# A minibinder against an SGNH hydrolase-type esterase domain

The binder covered a largely hydrophobic surface made up of an exposed β-strand edge, the helices on either side and several nearby loops. This surface belongs to an SGNH hydrolase-type esterase domain-containing protein from a Candidatus Rokubacteria bacterium. All structures and outcomes here were computed, and none was tested experimentally.

Target sequence: MTAEQMIAGLKQLAVRARTAGIKIFGGTLLPFENETFLPGAWTPAREKTRQAVNEWIREGGAFDAVIDFDQALRDPEHPTSMVPAYDCGDHLHPGDLGYTKMGDAIELKLFE

Starting binder, 85 residues: LSAFNSDEGLGLKLVYKLDYDDPKLTLKEFFRKVFKEISDLVINNDLIPGTFRYVIARFKGEDYVVVFYVDGKRAPGLSIAKLPN

Co-folded model of the target and the binder:
Amino acid sequence: MTAEQMIAGLKQLAVRARTAGIKIFGGTLLPFENETFLPGAWTPAREKTRQAVNEWIREGGAFDAVIDFDQALRDPEHPTSMVPAYDCGDHLHPGDLGYTKMGDAIELKLFE
Amino acid sequence: LSAFNSDEGLGLKLVYKLDYDDPKLTLKEFFRKVFKEISDLVINNDLIPGTFRYVIARFKGEDYVVVFYVDGKRAPGLSIAKLPN
């Protein structure tokens, strides 16, 4: 899937919510580099796609607010991967601490 | 609700309705449970890649919609809405 296809879907989602008078918040995409678990599943091209979608989510203005899951969980030393402690061990899905950090990334004022 | 429940265009499909009635649960813990449920759902099912799906989850009388994008065994994009009463 291309960045354009995903962005078009997210734009349509935002339009549907706005038309219904519903606030909607966009979450950025988590990193998923994993050469040992799913060889070839991550590629530089797929990383560029993720970065393009995240830039659009952060800057595109389509959502009522942005929940920056990517920033919250990514490893500053290797930002194409999660902090190891947040990883369930497969380099693809968060573990328990990772899900806790995702919940913490949500500003509760958004729902007031 | 009809804003999200449509097969046309975006291809959104409801996957689950969840109801969390634990009075001790905080909103952050609620979202943690919903996100984990979505991950388990994607891992344990053969959802069509490149589609958007959603769950509706009720917490303390309020309905929340969490929309996710299916990318193999990942749900990398999460969008969150609180439905009006």

In the starting model, binder L78 and I80 paired backbone to backbone with target G27 and F25. On one side, the binder's helix laid F31 and F35 against a patch formed by target F69, Y99, M102, I106 and F111. On the other, its N-terminal loop and sheet met the target helix bearing M6, G9, L13 and R16.

1. L10V/F52I was predicted to bind more weakly than the starting design, which remained the running best. Binder V10 no longer reached target L13, and I52 kept target G9 but lost target L10. The smaller side chains probably covered this helix less well, though neither substitution could be blamed alone.

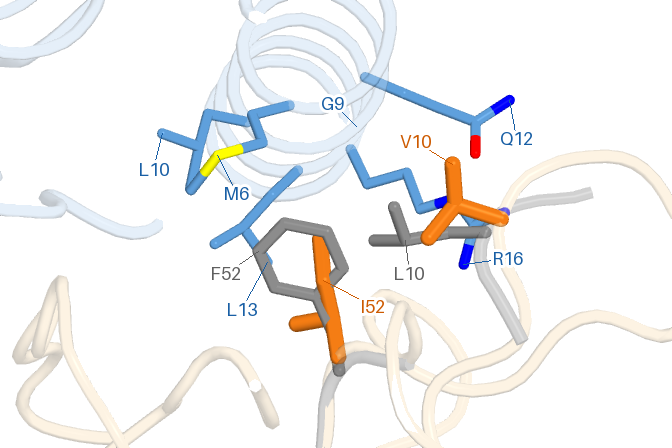
L10V/F52I with target G9, L10, Q12 and L13, showing old side chains in gray, new ones in orange and target residues in blue. These views use one predicted model apiece and draw its polar contacts as dashes; the text goes by what most predictions agree on, which may be fewer bonds.

2. Y69V left predicted binding about the same and was not kept. Valine still met target M1 and M6, and binder F52 picked up target M1, so the ring at position 69 seemed dispensable.

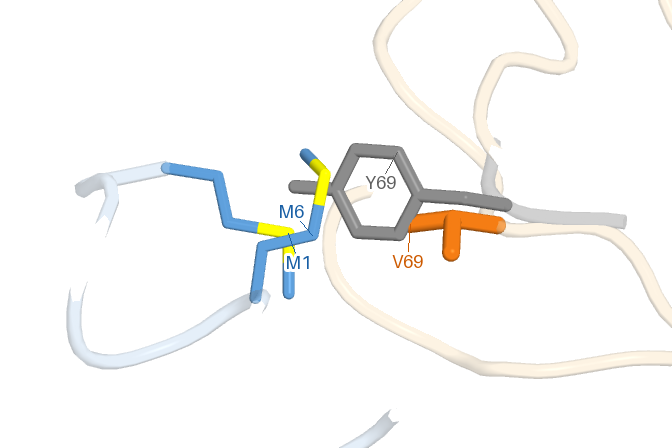
Y69V beside target M1 and M6.

3. R32H made no appreciable difference to expected affinity and was dropped. Histidine stayed on target Y99 and exchanged T100 for D96. A new salt bridge between binder K28 and target D104 brought no evident benefit.

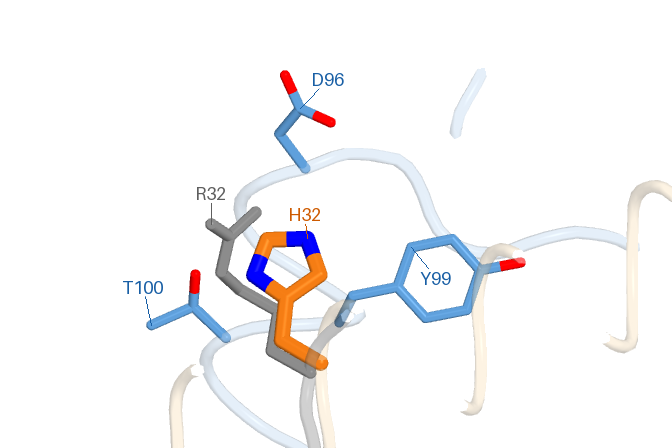
R32H with target D96, Y99 and T100.

4. With S39Y/G77M, predicted binding was essentially unchanged, and the running best stood. Tyrosine replaced serine's hydrogen bond to target Y99 with packing against H93, P94, Y99 and M102. Methionine settled on target M6 and L29, which glycine had only grazed. However, binder F35 lost target Y99 and binder P76 lost target L29, suggesting that the larger residues partly displaced their neighbours.

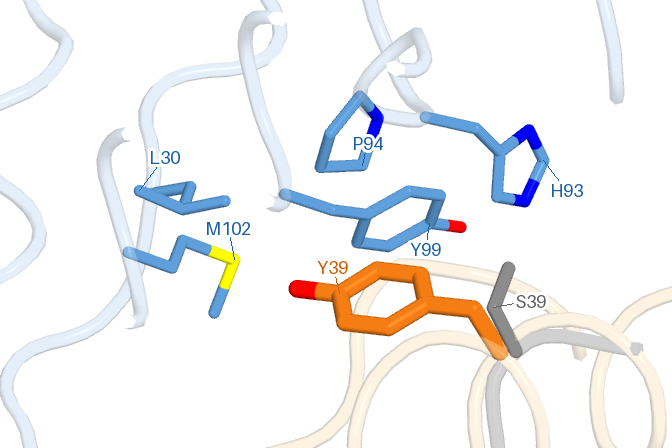
S39Y among target H93, P94, Y99 and M102.

5. F4R was predicted to bind about as well as the running best and was set aside. Phenylalanine had rested on target L13 and I22, whereas arginine found no lasting partner. New contacts may have compensated: binder L1 met target A17, and binder D71 formed a salt bridge with target R46.

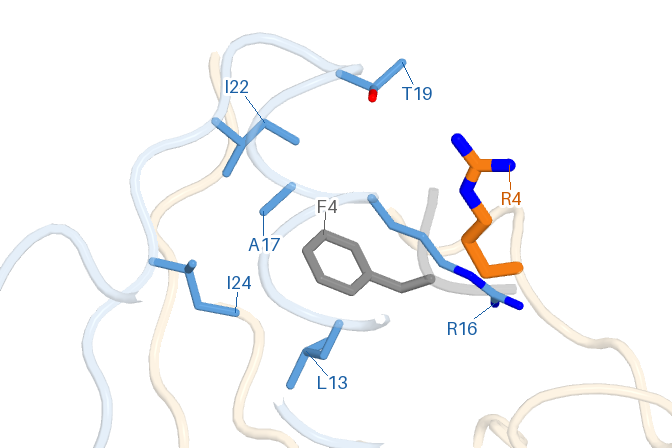
F4R near target L13, R16 and I22.

6. A3P was expected to enhance affinity and became the running best. Alanine had only brushed target R16 and A20, while proline sat against R16. Proline also restricts the backbone, which may have steadied the loop. The salt bridge from binder D71 to target R46 appeared again, but it had accompanied no gain in candidate 5.

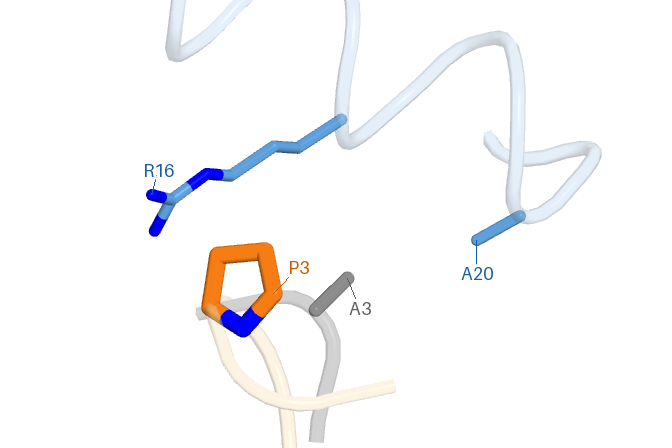
A3P beside target R16 and A20.

7. F31L/P76Y, made on the A3P design, left predicted affinity level and was not carried forward. Leucine retained the contacts with target I106 and F111. Tyrosine kept proline's partner, target L29, and extended to F32 and R50. Both substitutions may have been neutral, or their effects may have cancelled.

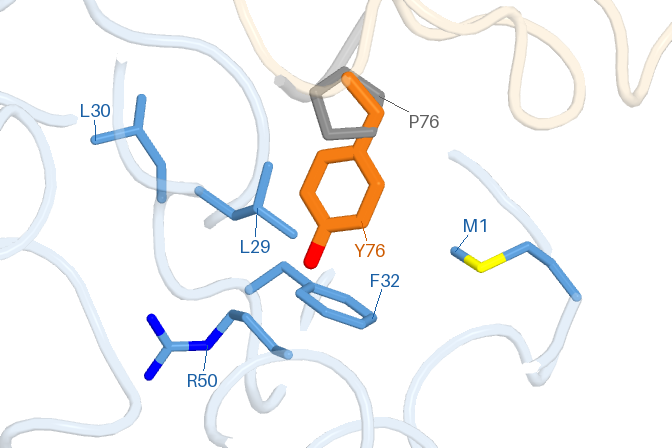
P76Y with target L29, F32 and R50.

8. For Y69L/L78K, modelled binding was comparable to the running best, which stayed in place. Leucine preserved the contacts with target M1 and M6. Lysine gave up packing against target F69 but maintained the hydrogen bond to G27. That bond uses only backbone atoms, which may explain the tolerance.

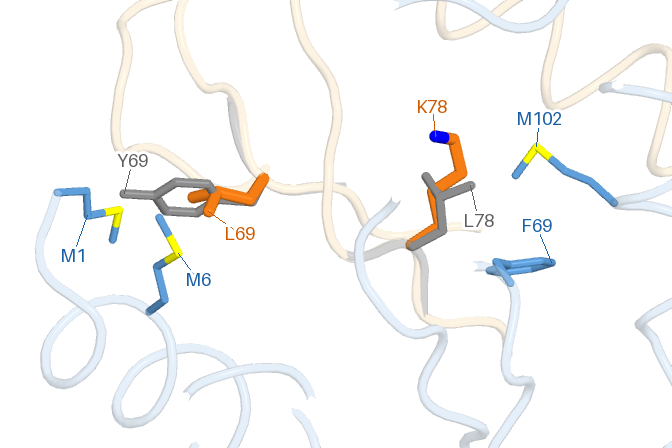
Y69L/L78K with target M1, M6, F69 and M102.

9. F52L had little effect on predicted binding and was not kept. Like isoleucine in candidate 1, leucine held target G9 and lost target L10, while binder Y69 gained a hydrogen bond to the backbone of target M6. The earlier setback may therefore have come from L10V or from isoleucine's branched shape, more than from that lost contact.

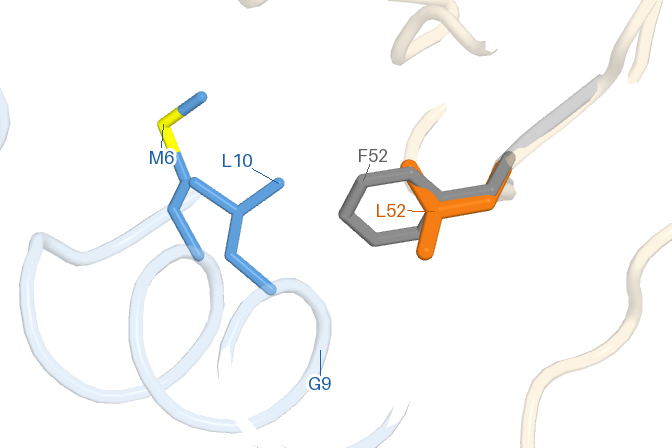
F52L against target M6, G9 and L10.

10. Expected affinity held steady with R74L, and arginine was retained. Leucine kept target L92, traded F32 for L38 and removed a positive charge close to target R46. Any relief of repulsion was apparently small or offset by the altered packing.

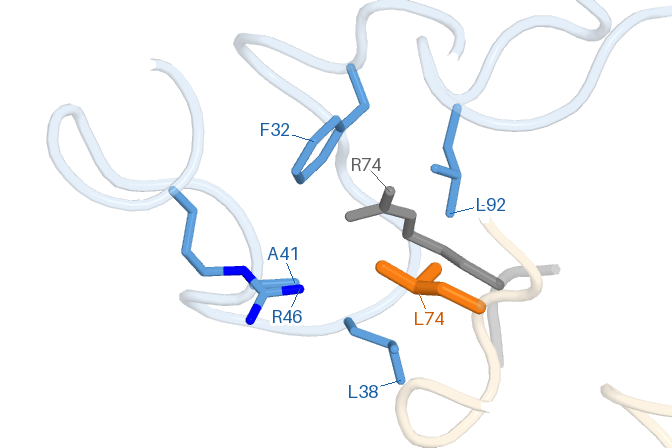
R74L among target F32, L38, R46 and L92.

11. S79V was predicted to bind much like the running best and was dropped. Valine added target F63 to serine's contact with I24, but binder A81 lost its own contact with target I24, perhaps making an even trade.

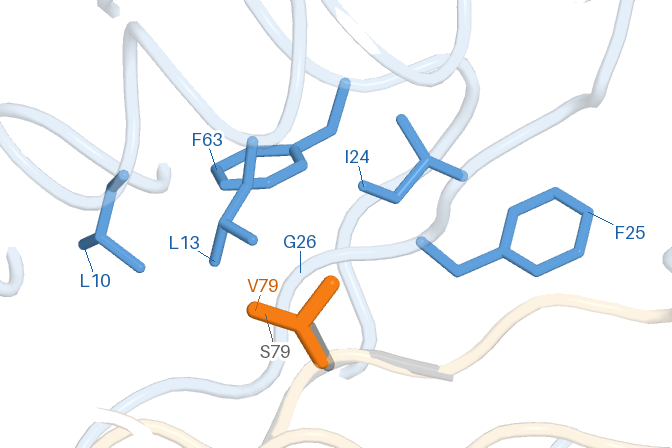
S79V near target I24 and F63.

12. V67W produced no clear shift in predicted binding and was not adopted. Tryptophan kept target L13 and reached I24, and binder S6 gained a backbone hydrogen bond to target R16. Meanwhile, binder A81 and P84 lost target I24 and I22, respectively, as though the large ring had nudged the binder's C-terminal segment aside.

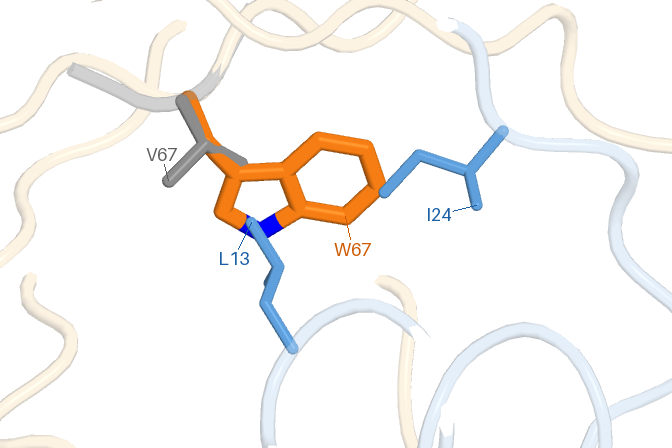
V67W with target L13 and I24.

13. Predicted binding was stronger with L27F/S39D, and both substitutions joined A3P in the running best. Leucine had touched only target L108, whereas phenylalanine spanned the hydrophobic cluster of I106, L108 and F111. Aspartate preserved the hydrogen bond to target Y99 and added packing against H93 and Y99. These gains seemed to outweigh the loss of binder K28's contact with target L108 and binder K82's hydrogen bond to target F111. Neither substitution was tested alone, so the credit could not be divided.

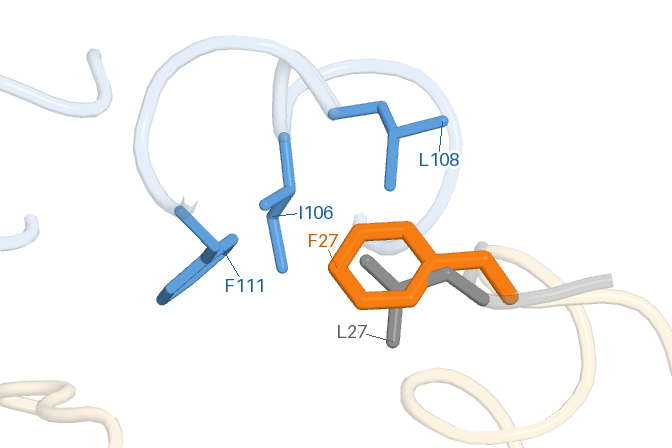
L27F against target I106, L108 and F111.

14. The V67L candidate was predicted to bind more tightly and became the running best. Leucine touched target L13, just as valine had. The contacts changed instead around target R16, which lost a backbone hydrogen bond from binder E8 but gained hydrogen bonds from binder P3 and S6. Leucine may have fitted more snugly than valine without tryptophan's bulk, letting the loop settle, but its own contacts did not explain the gain.

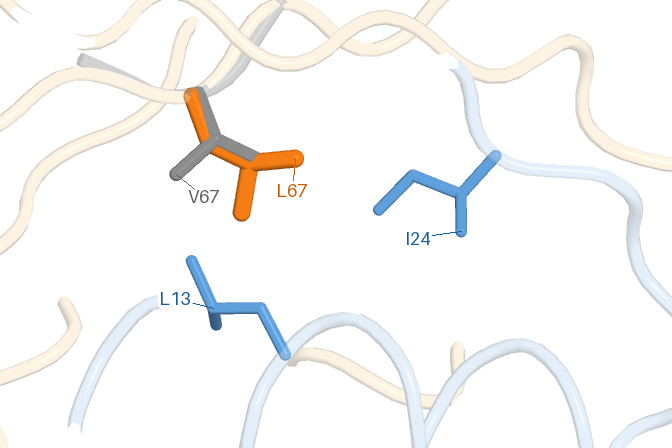
V67L with target L13 and I24.

15. F31Y was expected to reduce affinity, so phenylalanine stayed. The ring still met target I106 and F111, but the added hydroxyl was probably costly to bury among nonpolar side chains. That reading fits the tolerance of leucine in candidate 7. The binder's N-terminal loop also rearranged, with P3 and S6 losing their backbone hydrogen bonds to target R16.

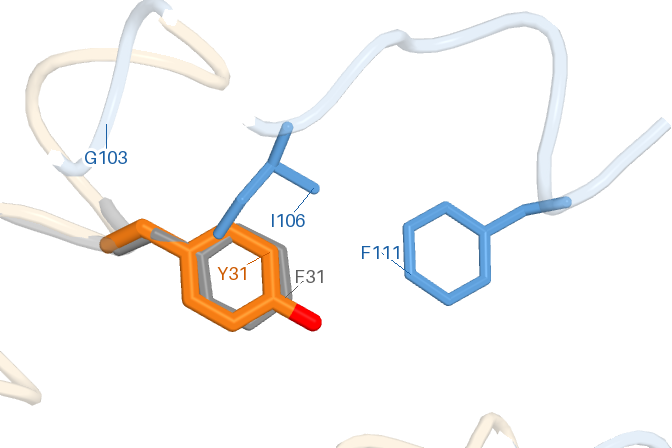
F31Y beside target G103, I106 and F111.

16. S79M left modelled affinity about where it was and was not kept. Methionine reached beyond target I24 to L10, L13 and F63, while binder S6 lost a hydrogen bond to target R16. As with valine at this position, extra hydrophobic contact brought no net advantage.

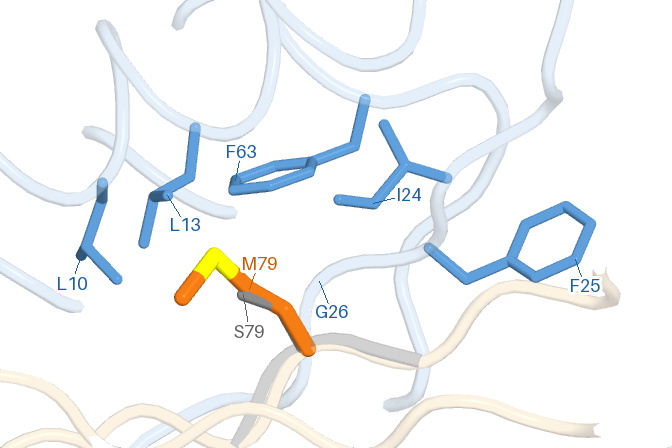
S79M among target L10, L13, I24 and F63.

The best design overall was candidate 14, carrying A3P/L27F/S39D/V67L. Its predicted binding was far stronger than that of the starting design, and its interface was modelled with confidence.

Final binder: LSPFNSDEGLGLKLVYKLDYDDPKLTFKEFFRKVFKEIDDLVINNDLIPGTFRYVIARFKGEDYVVLFYVDGKRAPGLSIAKLPN

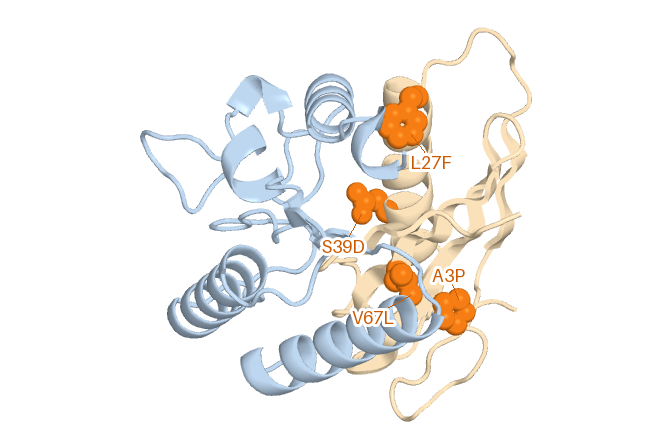
The final complex, with the target in pale blue, the binder in pale orange and the A3P/L27F/S39D/V67L side chains as orange spheres.

The predictions favored a binder that paired with the target's strand edge through the backbone at positions 78 and 80 and covered the hydrophobic surfaces on both sides. On the binder's helix, that meant nonpolar side chains at 27 and 31 facing target I106 and F111, alongside binder F35, which was never varied. Phenylalanine at 27 was favored in combination with aspartate at 39, a short hydrogen-bond acceptor for target Y99. Across the interface, the preference was for leucine at 67 against target L13 and proline at 3, in a loop hydrogen-bonded to target R16.

Binder positions 32, 69, 74 and 79 tolerated the alternatives tried, and extra bulk often just redistributed contacts. The changes to avoid, by these predictions, were adding a hydroxyl to the ring at 31 and shrinking positions 10 and 52 together to β-branched residues.